# Design review of a minibinder against a DUF3237 domain-containing protein

The starting design is a helical minibinder of 93 residues, modelled with its fourth helix lying across the strands and loops of the target, a DUF3237 domain-containing protein. All structures and binding effects described here are computed predictions, and none has been measured.

Target sequence: MTEEEFLGELAEKTTSVTIREFTPEGVRMSYNLQGTVKGQFDATHMETVDALFKPDGVYEFEARGIDQTRDGDMVLTLAKGTGKMVSPTTIQAEGSVTYQTLSKNLEWLNAAKGRFEGTYDQATGEFIAKVFAQR

Starting binder sequence: MTAKEAIDAIMGLRASEGPVDYYDMKDALERILNSEQLKPYVDSKLVEEFIDMLGEIKEKNGVMISFIQAVALFFPIIAQLSKGAFEQEAEAQ

Co-folded model of the target and the binder:
């Protein structure tokens, strides 16, 4: 059994939101966010999140992002997960994340299985999450 | 009002450029809250909570509310209205 270890904290803010489609299951939306990851490596982070917001306050999402370190490393991220509206202003979210990089210093990320949990503040557009991984 | 008309009213708030007026947002939410036709589809308590939260944002940030905040406030209600619009259309056939 491989133990999880803390990879870092993601802190980001929504820069734009698009309503994509009204459906019988809810509304599809896209969010663009940017911020930072701090932990085992430090990077600027940007991502696009595609979400289906359901009438019961649950949402399903998939996100694609880029981490860029000060040293010039680039890490691609792919995340999937679910969230639940726990109040009008607050969504709690969790999911999985995988990584792709050509960086020798960070190549161990290519095999990492990440898990995240975080909170989105709907009034400010801020998302803060902790990311854990099994190597 | 129908669920489609409610969606159209909310989306119409973005017809002007720039931030959304607090009073226009409040009016839209109150029209939804008071609609007998929308009661089967929309959680009235949720709408009331959003009206209260909108008031708090106005007190802190003023009458003009940013587009990002406006969209964030509306999408939970829009999801209920979206489902309602499709259900109302199906009932009409």
């Amino acid at each position: 059994m491989t133990e999880e270890e803390f990879l870092g904290e993601l802190a980001e803010k929504t820069t734009s939101v698009t309503i994509r489609e009204f459906t019988p299951e809810g509304v599809r939306m896209s969010y663009n966010l940017q911020g930072t990851v701090k932990g085992q490596f430090d990077a600027t982070h940007m991502e696009t999140v595609d979400a289906l917001f359901k009438p019961d306050g649950v949402y399903e999402f998939e996100a694609r992002g880029i981490d860029q370190t000060r040293d010039g490393d680039m890490v691609l991220t792919l995340a999937k997960g679910t969230g639940k509206m726990v109040s009008p202003t607050t969504i709690q979210a969790e999911g999985s994340v995988t990584y792709q990089t050509l960086s020798k210093n960070l190549e161990w990320l290519n095999a990492a299985k990440g898990r995240f949990e975080g909170t989105y503040d709907q009034a400010t557009g801020e998302f803060i999450a902790k990311v854990f991984a099994q190597r | 009002m129908t669920a489609k008309e409610a969606i159209d009213a909310i989306m119409g708030l973005r017809a002007s450029e720039g931030p959304v007026d607090y009073y226009d947002m409040k009016d839209a939410l109150e029209r939804i809250l008071n609609s007998e036709q929308l009661k089967p589809y929309v959680d009235s308590k949720l709408v009331e909570e959003f009206i209260d939260m909108l008031g708090e944002i106005k007190e802190k940030n003023g009458v003009m509310i940013s587009f990002i905040q406006a969209v964030a406030l509306f999408f939970p209600i829009i999801a209920q209205l979206s489902k309602g619009a499709f259900e109302q259309e199906a009932e009409a056939q």

Residues belong to the binder unless marked as the target's. Along helix 4, Q69 and A72 meet the target loop at Q122 and A123, F75 and A79 rest on target F53, and I78, S82 and F86 gather around target F22. Helix 1 reaches that same ring through I7 and M11, while helix 3 sets L46, F50 and M53 against target M85, P88 and T89.

Each mutant is made from, and compared with, the parent, meaning the best design so far.

1. L46->F, F50->H and S82->D give a mutant expected to be a much weaker binder. It has no reliable bound position. In the parent, L46 and F50 touch target M85 and P88, and S82 hydrogen-bonds to the backbone of target T23 and G26. A charged aspartate may suit that close approach poorly, but the helix 3 replacements could also be responsible.

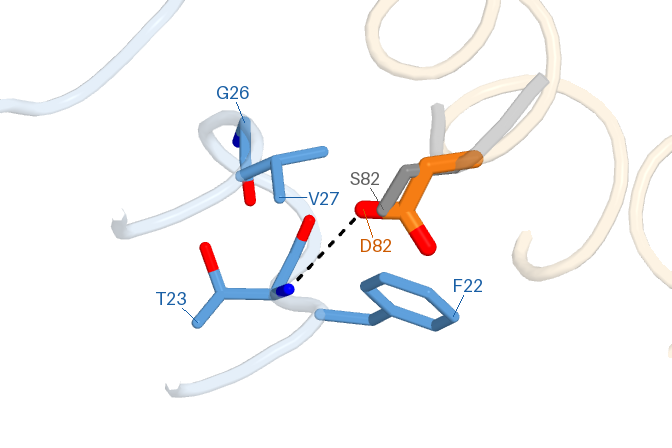
S82->D beside target F22, T23, G26 and V27, with the old side chain gray, the new one orange and target residues blue. The close-ups each come from a single predicted structure, whose polar contacts are dashed; the discussion ignores those that don't recur across predictions.

2. With E49->V, I78->Y and F86->N, a much weaker binder is expected. The mutant cannot be placed with confidence. E49 only grazes the target in the parent, whereas I78 and F86 both lie against target F22. Crowding by tyrosine and loss of the F86 ring are each plausible causes.

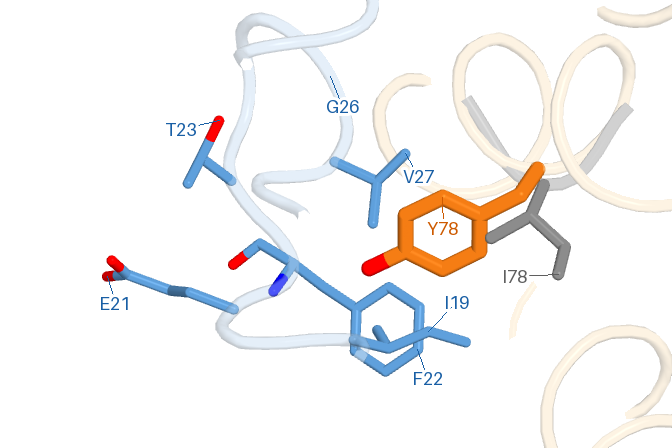
I78->Y, laid onto the parent's pose, near target I19, F22 and V27.

3. I68->S leaves expected binding about the same. Isoleucine brushes target T14 and serine brushes target V17, so there seems to be little contact to lose. The parent stays.

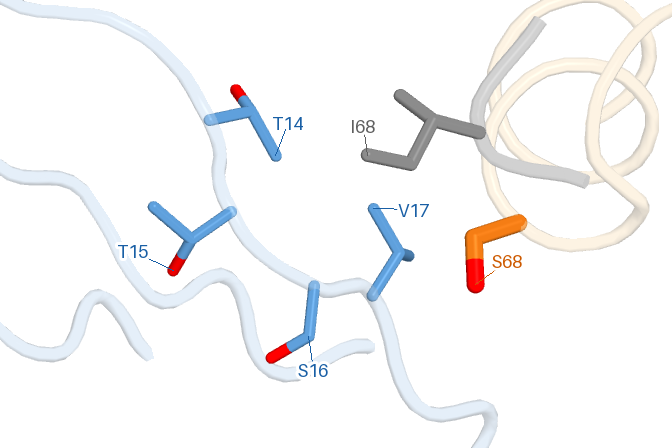
I68->S beside target T14 through V17.

4. The mutant carrying L46->M, E49->W and I78->T is expected to bind about as well as the parent. M46 still meets target M85, and T78 still meets target F22 and V27. W49 spreads over target V86, S87 and P88, where glutamate hardly reaches. Elsewhere, F50 gains target M85 and A79 loses target F53. Gains and losses may cancel, and nothing is carried forward.

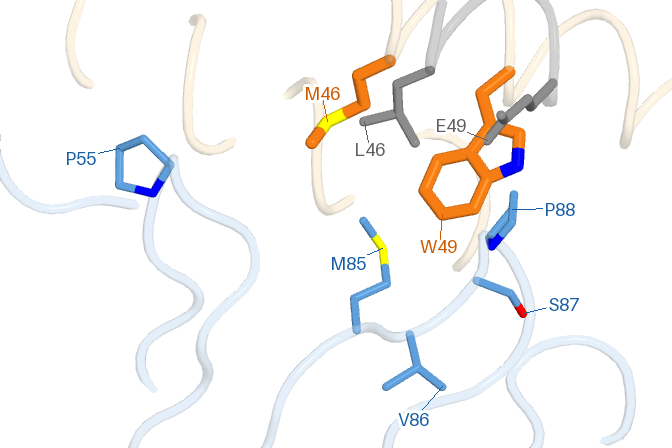
E49->W and L46->M with target P55 and M85 through P88.

5. F50->T with F86->H is expected to make a weaker binder. No dependable complex emerges. The parent's phenylalanines cover target P88 and target F22 through P24, respectively. Both replacements reduce nonpolar surface, and this mutant cannot separate their effects.

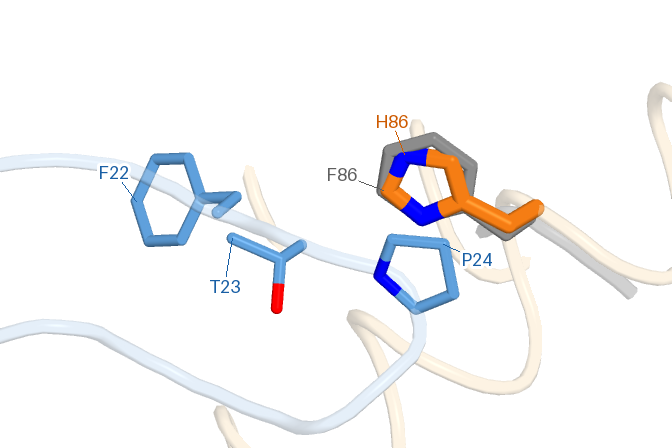
F86->H beside target F22, T23 and P24.

6. A79->I alone yields what is expected to be a much weaker binder. Alanine fits against target F53 and K54, while the mutant has no reliable placement. The likely reason is space: a branched side chain could hold helix 4 off the surface.

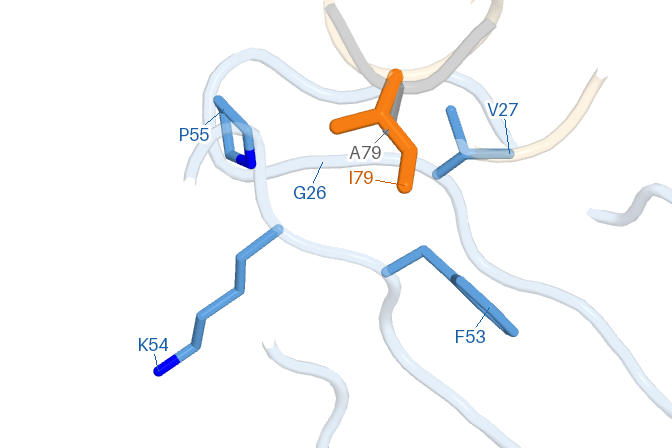
A79->I among target V27, F53, K54 and P55.

7. Q69->T and A72->N produce a mutant expected to be a stronger binder. T69 preserves the hydrogen bond to the backbone of target A123. Where alanine simply touches target Q122, N72 also lies against target Y120 and hydrogen-bonds to target Y31, Y120 and the Q122 backbone. A short amide suits these polar partners, although neither replacement is tested alone. This mutant becomes the parent.

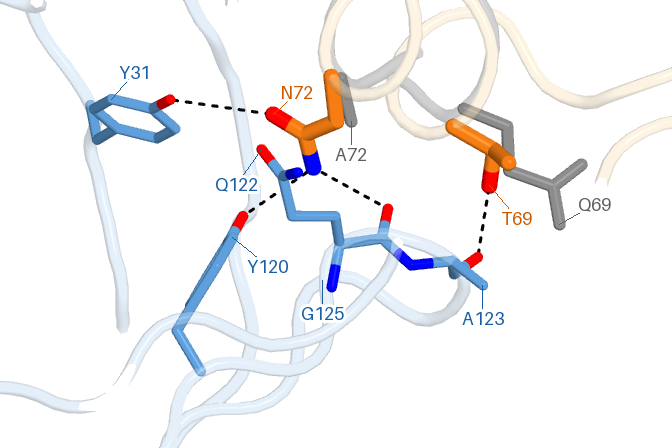
A72->N and Q69->T with target Y31, Y120, Q122 and A123.

8. After N72->W and P76->L, the design is expected to be a much weaker binder. W72 contacts the target's aromatic Y31, F53 and Y120 and still hydrogen-bonds to the last, but the bonds to target Y31 and Q122 disappear. L76 trades target F53 for target P55 and G57, and L46 leaves target M85. Added bulk may disturb the seating of the helix.

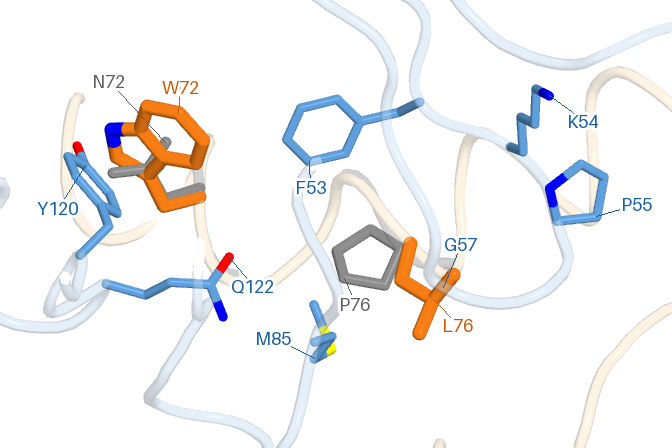
N72->W and P76->L with target F53, P55, M85, Y120 and Q122.

9. Combining I68->L, A79->K and F86->I is expected to give a much weaker binder. Its position on the target is uncertain. In the parent, I68 rests on target T14 and T15, and F86 on target F22 through P24. Either contact could suffer, but mutant 6 makes the long lysine at 79 a natural suspect.

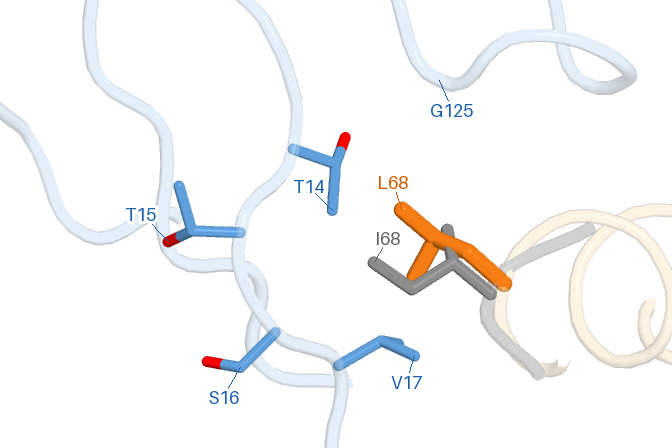
I68->L, laid onto the parent's pose, near target T14 through V17 and G125.

10. A79->V and F86->H together are expected to make a much weaker binder. There is no trustworthy pose to inspect. Even valine may be too large beside target F53 and K54, though H86, shared with mutant 5, may contribute.

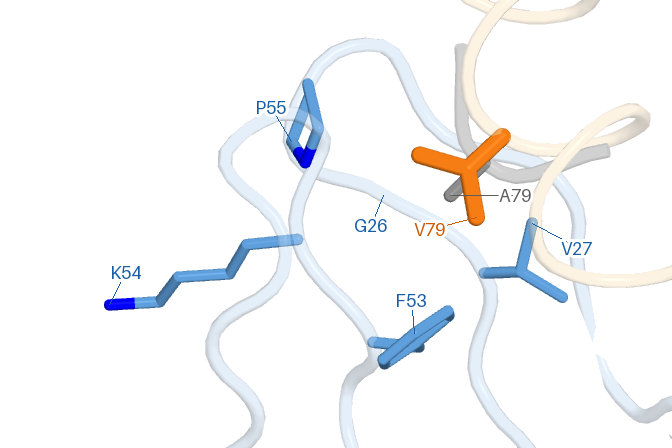
A79->V among target V27, F53, K54 and P55.

11. E91->A makes no appreciable difference to expected binding. Neither side chain holds a steady target contact from this far end of helix 4, and the parent is retained.

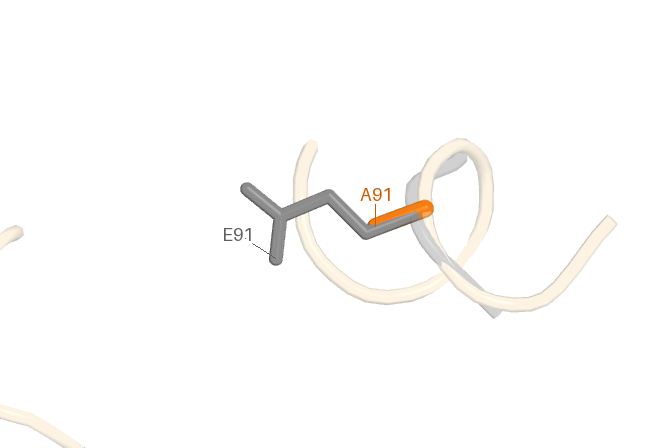
E91->A, with no target residue close enough to draw.

12. With I7->L, R14->M and K83->F, the mutant is expected to be a comparable binder. Before and after, position 7 contacts target F22, position 14 skims target I19, and position 83 lies on target P55. The new side chains find no new partners, and none is kept.

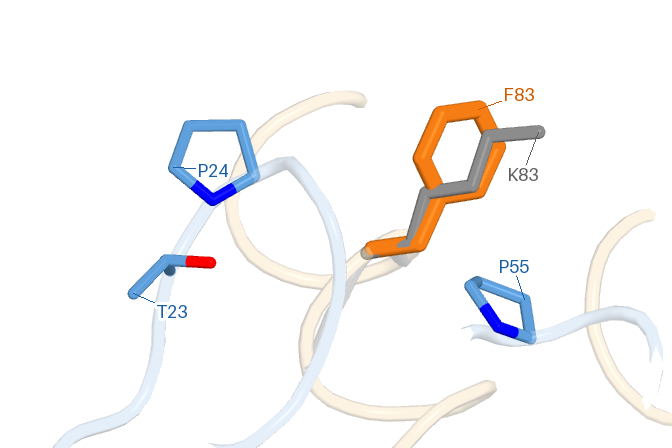
K83->F near target T23, P24 and P55.

13. F50->T by itself is expected to make a stronger binder. Threonine scarcely reaches target P88, which the ring covered, and L46 loses target M85, so the contacts do not explain the gain. The result points toward H86 as the liability in mutant 5, although the parents differ. T50 is carried forward.

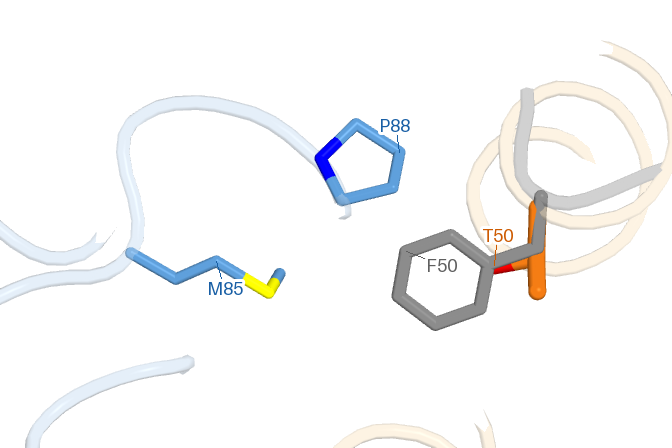
F50->T beside target M85 and P88.

14. The I78->W mutant is expected to be a weaker binder. Tryptophan keeps target F22 but exchanges target V27 for I19. R14 also settles against target I19, and the N72 backbone gains a hydrogen bond to target Q122. Despite these additions, a large ring may fit poorly at 78, consistent with mutant 2.

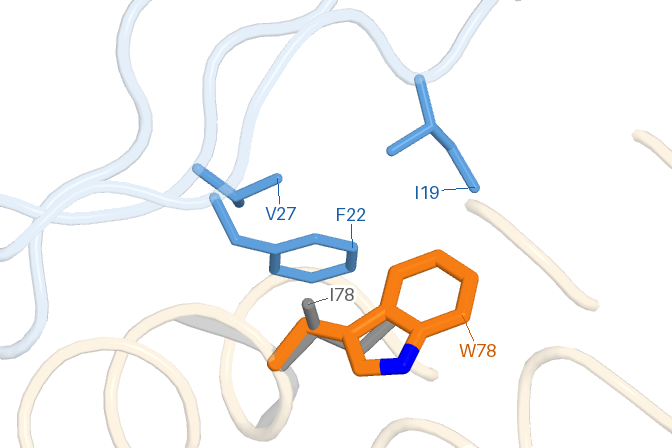
I78->W with target I19, F22 and V27.

15. From R14->L, a stronger binder is expected. Leucine, like arginine, only grazes target I19. F75 loses target Y31, and the N72 backbone bonds to target Q122, as it also does in mutant 14. The contacts offer no clear explanation, and removing the same charge in mutant 12 brings no net benefit. L14 joins the parent.

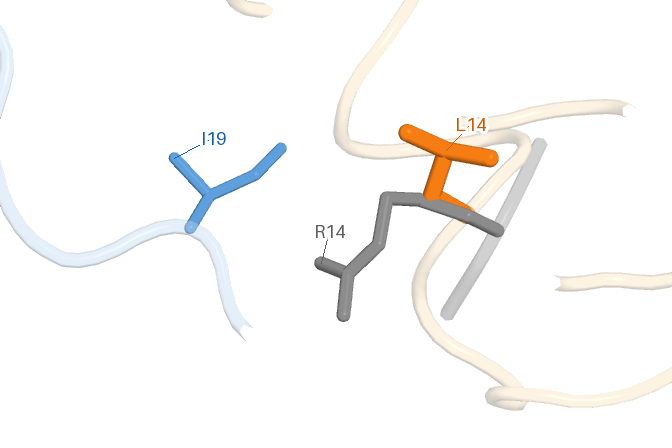
R14->L near target I19.

16. Pairing I7->T with L73->K is expected to give a weaker binder. T7 still touches target F22, and K73 hydrogen-bonds to the backbone of target P88, a residue leucine hardly reaches. The new bond may not repay the cost of bringing polar groups into the interface. The parent stands.

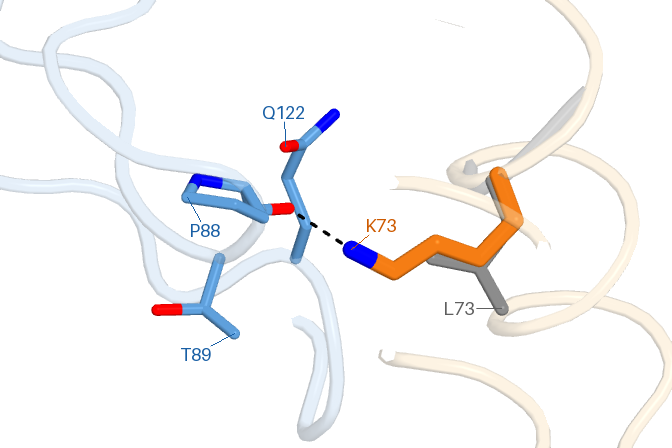
L73->K with target P88, T89 and Q122.

17. M53->A, F75->T and I78->L give a mutant expected to be a stronger binder. A53 largely withdraws from target T89, T75 keeps target M29 and F53, and L78 keeps target F22 while leaving V27. L46 regains target M85, and N72 loses its bond to target Y31. Less bulk may let the helices settle better, but no single replacement can be credited. All three are kept.

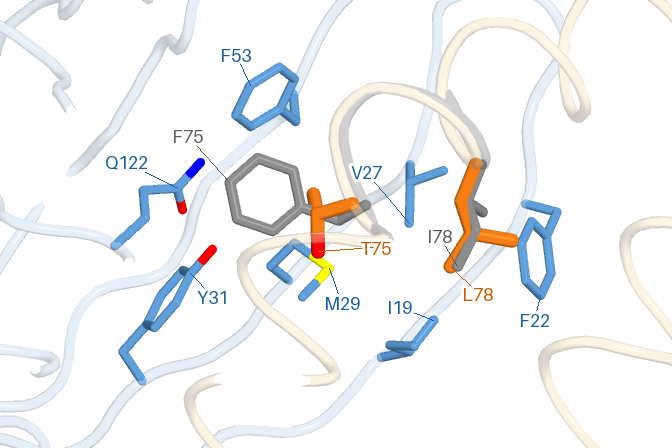
F75->T and I78->L with target F22, V27, M29, Y31 and F53.

Mutant 17 is the best design overall and is expected to be a much stronger binder than the start, with a confidently predicted interface. It carries R14->L, F50->T, M53->A, Q69->T, A72->N, F75->T and I78->L.

Final binder sequence: MTAKEAIDAIMGLLASEGPVDYYDMKDALERILNSEQLKPYVDSKLVEETIDALGEIKEKNGVMISFITAVNLFTPILAQLSKGAFEQEAEAQ

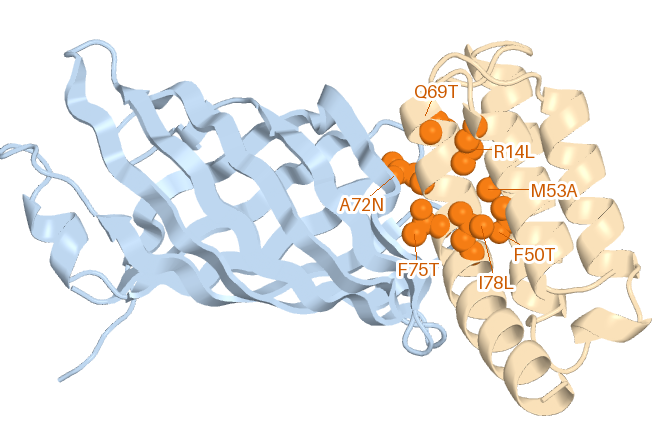
The final complex, with the target pale blue, the binder pale orange and side chains that differ from the start as orange spheres.

The predictions favor an interface carried by helix 4, with compact side chains at its middle. They favor alanine at 79 against target F53 and K54, and threonine at 69 paired with asparagine at 72 to hydrogen-bond with target Y120, Q122 and A123. Position 75 needs no ring to reach target M29 and F53. Around target F22, they favor nonpolar I7, M11 and F86, a moderate side chain such as leucine at 78, and serine at 82 for bonding to the target backbone. The case for I7, S82 and F86 rests on contacts and combined replacements, and M11 is never varied.

At the edges, threonine at 50 and leucine at 14 each improve predicted binding for reasons that remain unclear. The predictions argue against enlarging 79 or placing a large aromatic at 78 and, less directly, against adding bulk at 72 and 76 together, putting a charge at 82, or giving up phenylalanine at 86.